User: The target is a bacterial cupin type-2 domain-containing protein: MTDASSRPKATPHQHIENGRTRVTEWRFAPGAETGAHTHEYDYVIVPVTSSRMRLEMPDGTVNHAELEPGRSYFRSAGVSHNVINEGDGDLVFVEVEFLEPTDR

The starting minibinder, 81 residues long, is: QSRRERIRRFPEFFTPEFFRKAERFLEENADEIRRLFFLNVAAGDPPKDPASNPPGSPAQQLADLIAAGFFRRLDRAIDAQ

The predicted pose of the binder on its target:
Amino acid sequence: MTDASSRPKATPHQHIENGRTRVTEWRFAPGAETGAHTHEYDYVIVPVTSSRMRLEMPDGTVNHAELEPGRSYFRSAGVSHNVINEGDGDLVFVEVEFLEPTDR
Amino acid sequence: QSRRERIRRFPEFFTPEFFRKAERFLEENADEIRRLFFLNVAAGDPPKDPASNPPGSPAQQLADLIAAGFFRRLDRAIDAQ
Repeated sequence: MTDASSRPKATPHQHIENGRTRVTEWRFAPGAETGAHTHEYDYVIVPVTSSRMRLEMPDGTVNHAELEPGRSYFRSAGVSHNVINEGDGDLVFVEVEFLEPTDR
Repeated sequence: QSRRERIRRFPEFFTPEFFRKAERFLEENADEIRRLFFLNVAAGDPPKDPASNPPGSPAQQLADLIAAGFFRRLDRAIDAQ
């Protein structure tokens, strides 16, 4: 689901897709959201700015995370959530997806 | 200059050349990336915090390796000042 009528939408800019990896720059104005989505591929998040991230799960659970430049992290395929920038400034991160099948 | 100041200016470096060099780094390190993926699957521990991995884990090592591909050029520009 991508319909979030009251929140601004985060803006993706895909920079690389080469059969092995896909690299997308995500920019979130304050309050902006991705909309609910499920990650098809394993990925790494490389934060570029600092902000507080709210994660809304399909079951209604809400989690929070603090993103900081230099503190990258990996997540497995299958994660399903809506990502919202709760900070007062722009949230920018690079998402690196691994398109080749792994031994998962 | 502080790490935070370098990183605040990072979006100014998002040129096509920056991403071409990042892509080359990822290709040059493809075997190590595959190795870390294999080790992460064998470990079998999914992340418990939505925005971190256990220190020293294969997941964190993979994230660090990927991040190095993006931060390498920024560090060089700063060191040249």

Where do they meet?

Advisor: Three binder helices and their loops cover target strands bearing Val44, Val46, Phe74, Val94, Val96 and Phe98. Nearby target loops contribute Val48 and the charged Arg20, Asp42 and Glu100. Every structure and binding outcome here is predicted from a modelled interface, not measured.

User: Does the Glu27Gln/Ala59Leu mutant hold onto the target as well as the start?

Advisor: No, it is predicted to hold on far less well. Originally, Glu27 forms a salt bridge with target Arg20, and Ala59 rests against target Phe74. The mutant cannot be placed reliably, so no new contacts explain the drop, and neither substitution can be singled out.

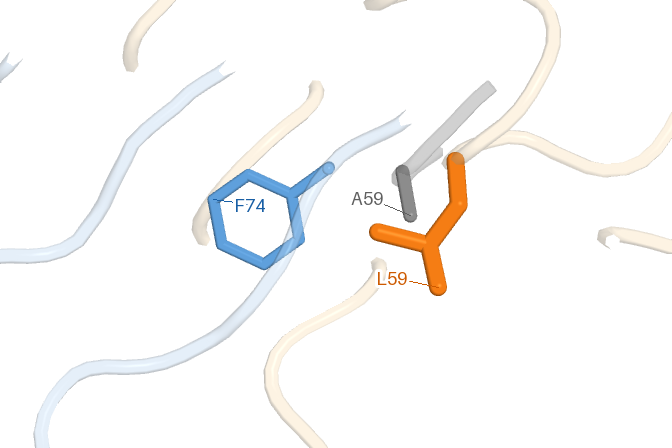
Ala59Leu beside target Phe74, with the old side chain gray, the new one orange and target residues blue. Each close-up shows one of several predicted models, with close polar atoms joined by dashes; a bond that most other predictions lack is treated as absent in the text.

User: Is Phe37Arg/Phe38Arg bad news for binding?

Advisor: No, predicted binding rises, and this becomes the current lead. In helix 2, Arg37 gives up phenylalanine's contact with target Phe74 but forms a salt bridge with target Asp42 and a hydrogen bond to the target's Glu100 backbone. Arg38 lies against target Asp103, which Phe38 only grazed. This acidic edge may suit flexible side chains better than two rings, though neither substitution earns the credit alone.

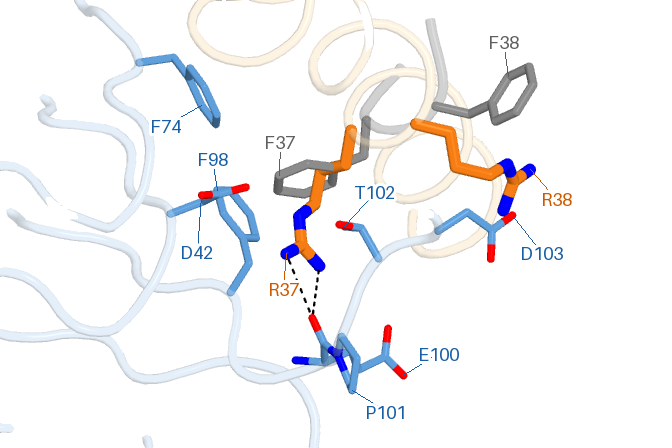
Phe37Arg/Phe38Arg near target Asp42, Phe74, Glu100 and Asp103.

User: Does Val41Thr/Ser52Tyr gain or lose affinity?

Advisor: Neither; predicted affinity is conserved, so the current lead stays. Thr41 loses valine's contact with target Arg104, while binder position 52 only brushes target Tyr73 with either side chain.

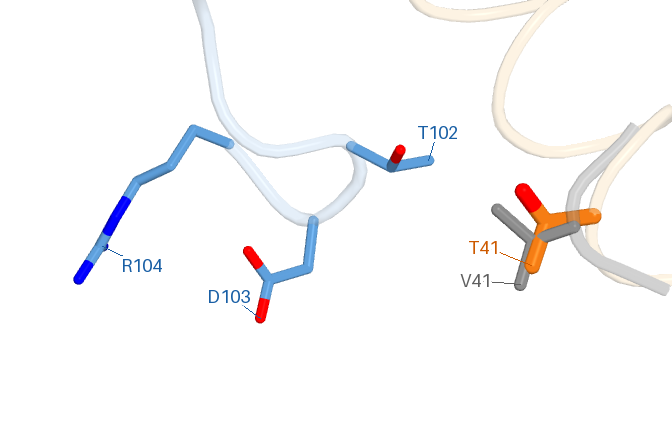
Val41Thr near target Thr102, Asp103 and Arg104.

User: Would Val41Thr alone be a gain or a loss?

Advisor: Neither one, by prediction. Threonine again lets go of target Arg104 and just skims target Thr102, suggesting that valine's contact contributes little.

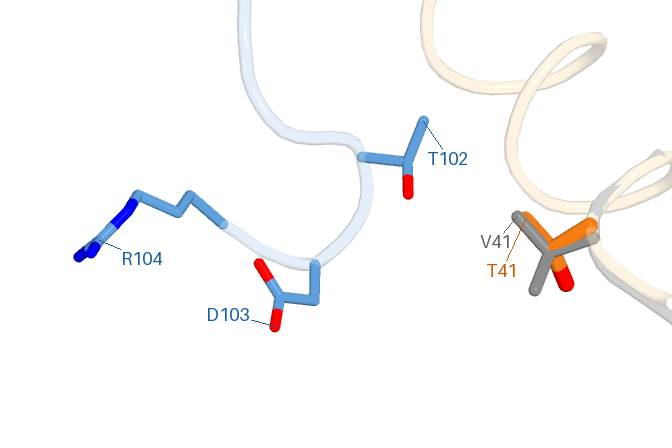
Val41Thr beside target Thr102 and Arg104.

User: Is Glu27Asp a downgrade?

Advisor: No, it is computed to be a lateral move. The shorter acid packs less against target Arg20 but still reaches it for a salt bridge.

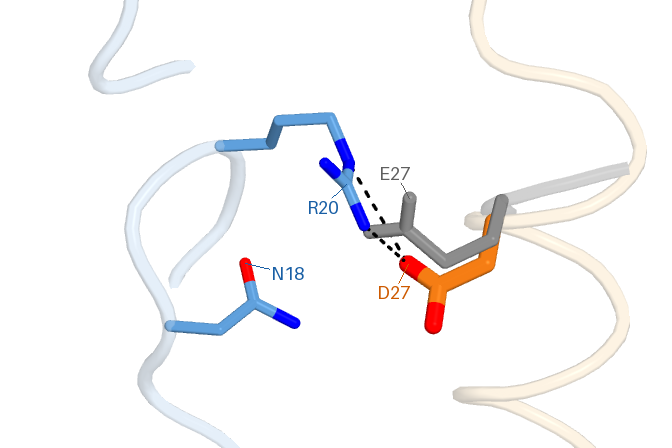
Glu27Asp near target Asn18 and Arg20.

User: Is Pro50Thr an improvement?

Advisor: No, predicted binding is roughly equal. This binder loop position loses contact with target Leu55 but keeps its backbone hydrogen bond to target Arg75, which needs no proline ring.

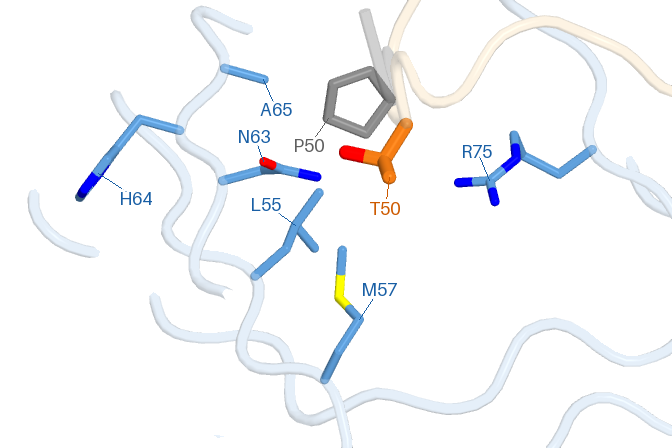
Pro50Thr near target Leu55 and Arg75.

User: Does Arg38His/Ala63Thr hold on as well as the current lead?

Advisor: No, it is expected to hold on less well. His38 scarcely reaches target Asp103, where arginine rested. In helix 3, Thr63 keeps alanine's contacts with target Ser72 and Tyr73 but loses target Val44. A branched, polar side chain may fit poorly against the strands, although either substitution could be responsible.

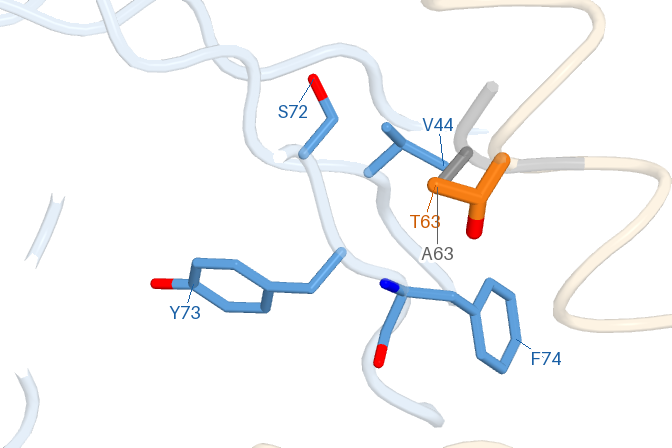
Ala63Thr near target Val44, Ser72 and Tyr73.

User: Is Ala59Val/Phe71Ile bad news?

Advisor: No, the prediction is neutral. Val59 still meets target Phe74, and Ile71 still meets target Val46. Both remain hydrophobic, which probably preserves what those surfaces need.

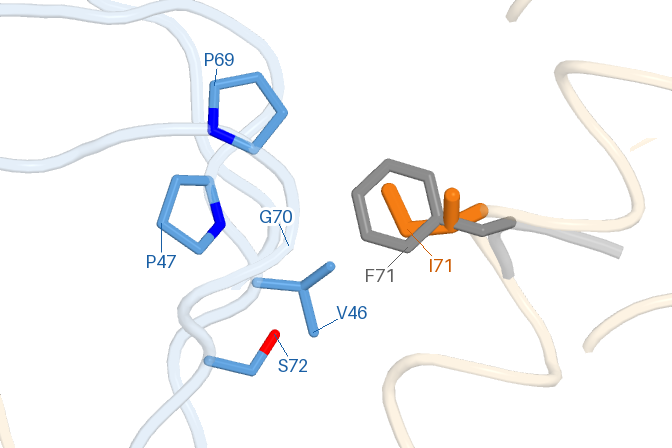
Phe71Ile near target Val46 and Pro69.

User: Does Arg37Leu gain or lose affinity?

Advisor: Neither; modelled affinity is conserved. Leucine gives up the salt bridge and hydrogen bond but nestles against target Asp42, Phe74 and Phe98. Hydrophobic packing apparently compensates, so the charge looks optional. The current lead keeps Arg37.

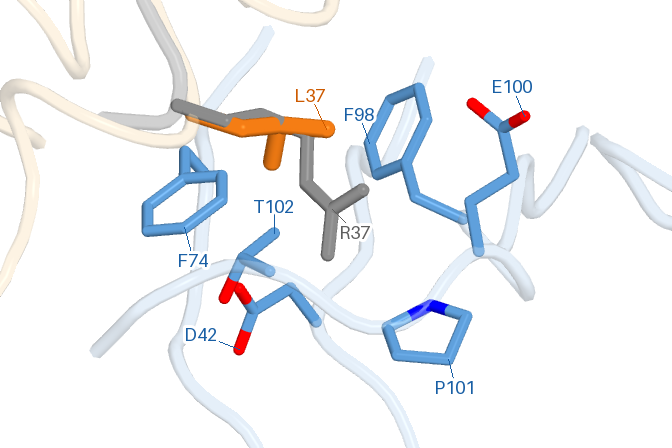
Arg37Leu near target Asp42, Phe74 and Phe98.

User: Would Leu26Val/Arg37Trp be a gain or a loss?

Advisor: A large predicted loss. Val26 contacts target Thr21, which leucine only grazed. Trp37 trades the salt bridge to target Asp42 for a hydrogen bond and reaches target Phe74. Elsewhere, binder Ile7, Pro11 and Glu23 lose contacts while others gain them. The bulky ring may shift the binder, but its effect is not isolated.

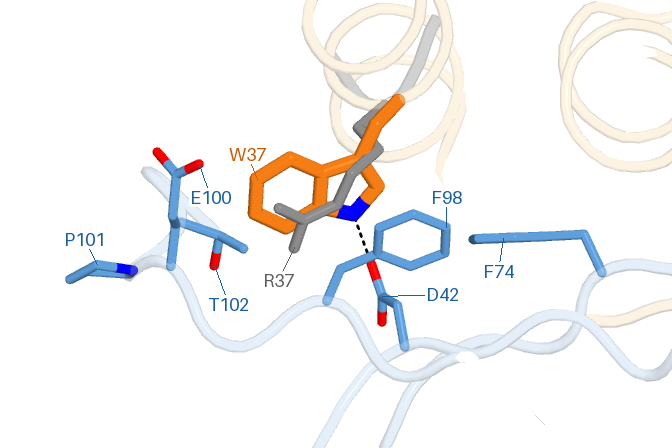
Arg37Trp near target Asp42, Phe74 and Phe98.

User: Should Arg38Glu count as a downgrade?

Advisor: No, essentially a lateral move in predicted binding. Glutamate puts a negative charge near target Asp103, where arginine packed. Like charges repel, so this tolerance suggests that charge matters little at this position.

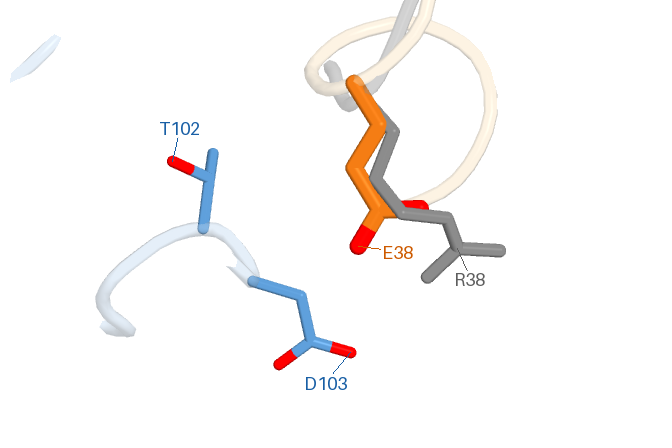
Arg38Glu near target Thr102 and Asp103.

User: Does Phe14Leu improve on the current lead?

Advisor: Yes, it is a predicted improvement and is carried forward. In the loop after helix 1, Leu14 keeps phenylalanine's contacts with target Glu25 and Val94 and adds target Val48. Binder Phe19 also reaches target Val94, though a few other contacts lapse. The smaller, more flexible side chain may settle better between the valines.

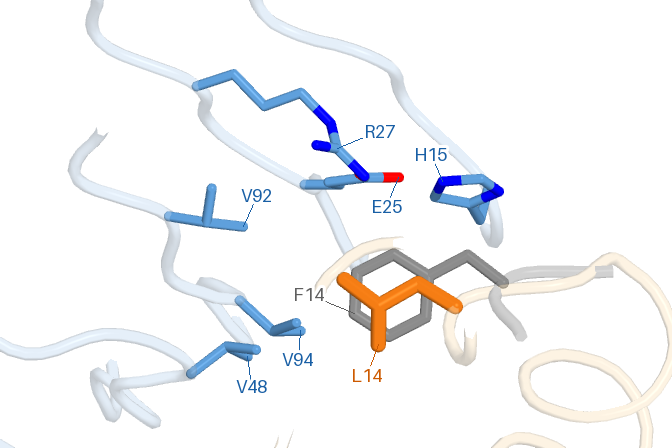
Phe14Leu near target Glu25, Val48 and Val94.

User: Does the Phe10Tyr mutant still hold on as well?

Advisor: Yes, and even better by prediction, making it the current lead. In helix 1, Phe10 hardly reached target Val48, whereas Tyr10 sits against it. Binder Ile7 and Pro11 also regain target Pro69 and Val48, respectively. No hydrogen bond to the target appears for the hydroxyl, so better seating of the helix is a plausible explanation.

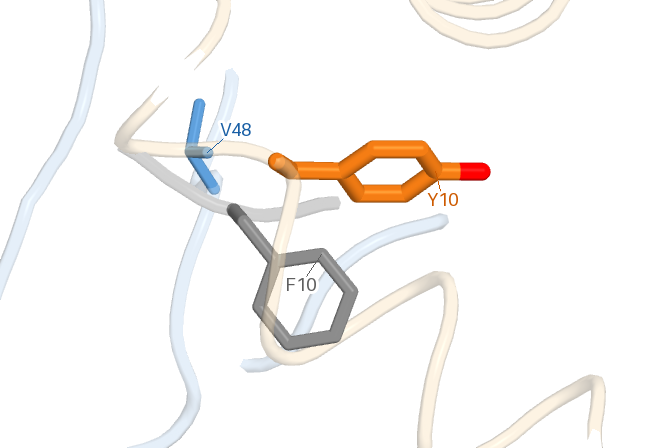
Phe10Tyr beside target Val48.

User: Is Pro47Ile bad news for binding?

Advisor: No, it is predicted to be neutral. This loop proline has no stable target contact, while isoleucine reaches target Phe74 and Arg75. The contacts do not explain why that brings no benefit.

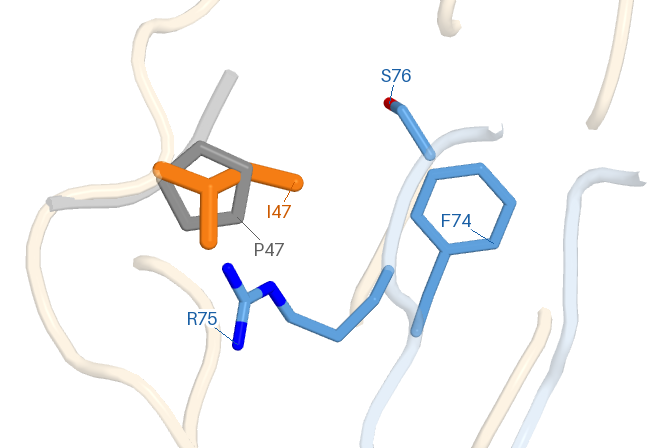
Pro47Ile near target Phe74 and Arg75.

User: Does Tyr10Glu/Arg38Tyr gain or lose affinity?

Advisor: It loses a great deal of predicted affinity. Tyr38 maintains the contact with target Asp103, but Glu10 leaves target Val48, and binder Pro11 loses its hold on target Arg27, Val48 and Thr49. Replacing a ring with a charge beside a hydrophobic patch seems the likelier cause, though the substitutions come together.

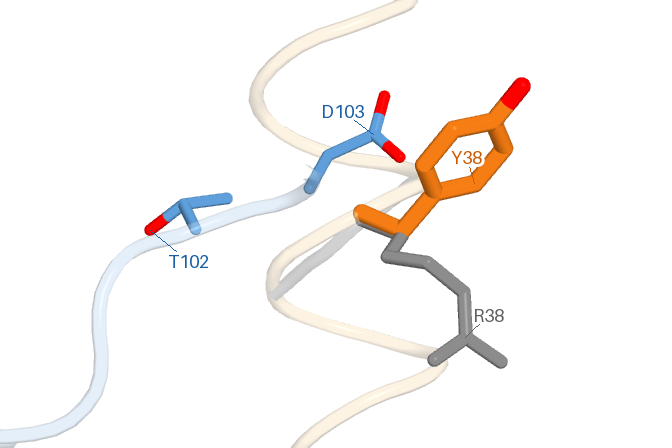
Arg38Tyr near target Thr102 and Asp103.

User: Would Leu26Asp/Leu62Ile be a gain or a loss?

Advisor: Neither one, as modelled. Leu26 only skims the target, whereas Asp26 forms a hydrogen bond with target Asn18 and a salt bridge with target Arg20. Ile62 retains target Phe74 and Phe98. Contacts lost by binder Phe19 and Glu23 may offset the additions.

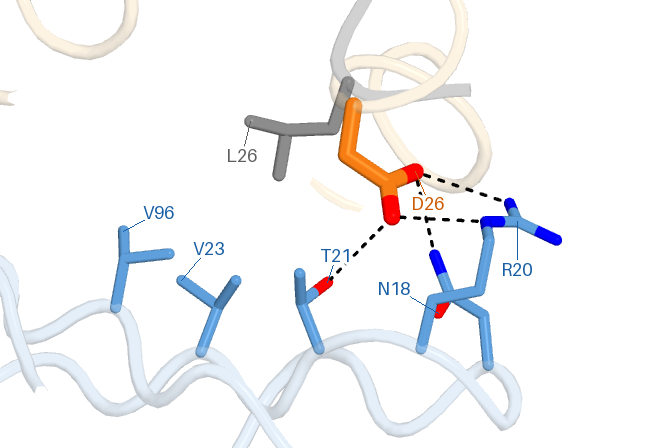
Leu26Asp near target Asn18, Arg20 and Thr21.

User: Is Glu27Gly a downgrade?

Advisor: No, the prediction is a lateral move. Glycine loses both the hydrogen bond to target Asn18 and the salt bridge to target Arg20. These may be worth little because water competes for the same groups.

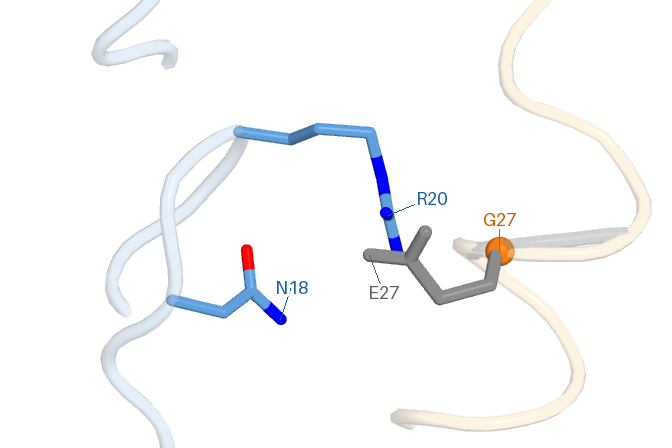
Glu27Gly near target Asn18 and Arg20.

User: Is Val41Ile an improvement?

Advisor: No, expected binding is roughly equal. Both side chains lie against target Thr102 and Arg104, and the extra carbon finds no new partner.

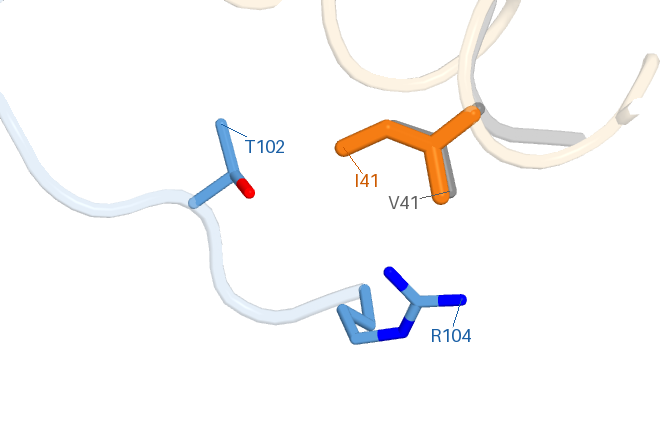
Val41Ile near target Thr102 and Arg104.

User: Does Ala63Leu/Phe71Tyr hold on as well as the current lead?

Advisor: No, its predicted hold is weaker. Leu63 adds contact with target Phe74, and Tyr71 adds hydrogen bonds to the backbone of target Pro47 and Gly70. However, binder Tyr10 loses target Val48, and binder Leu14 loses target Val94. Extra bulk at position 63 may displace that packing, but Tyr71 could also contribute.

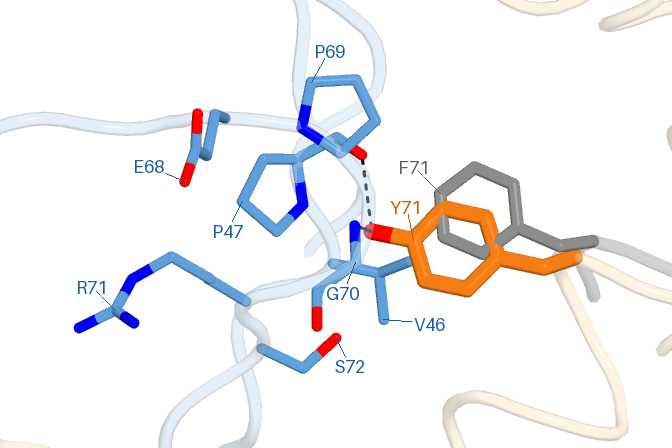
Phe71Tyr near target Val46, Pro47 and Gly70.

User: Which design comes out best overall?

Advisor: The one carrying Phe10Tyr/Phe14Leu/Phe37Arg/Phe38Arg, which has a confidently modelled interface and is predicted to bind far better than the start. Its sequence is: QSRRERIRRYPEFLTPEFFRKAERFLEENADEIRRLRRLNVAAGDPPKDPASNPPGSPAQQLADLIAAGFFRRLDRAIDAQ

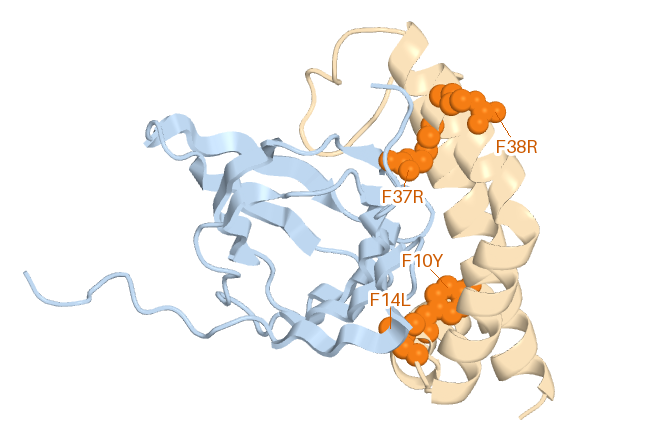
The whole complex, with the target pale blue, the binder pale orange and side chains that differ from the start as orange spheres.

User: What does this target want from a binder?

Advisor: The predictions favor hydrophobic coverage of its strands, supplied by binder Phe19, Ile33, Leu62, Ile66, Phe70 and Phe71. Around target Val48 and Val94, they favor tyrosine at binder position 10 and leucine at 14, each individually better than phenylalanine. Beside target Asp42 and Phe98, binder position 37 does about equally well with arginine or leucine. Binder positions 27, 38 and 41 accept varied side chains, and extra contacts alone do not ensure a gain.

The predictions also favor keeping alanine at binder position 63 and alanine or valine at 59, and avoiding glutamate at 10 and tryptophan at 37. Those cautions are tentative, since each comes from mutants with paired substitutions.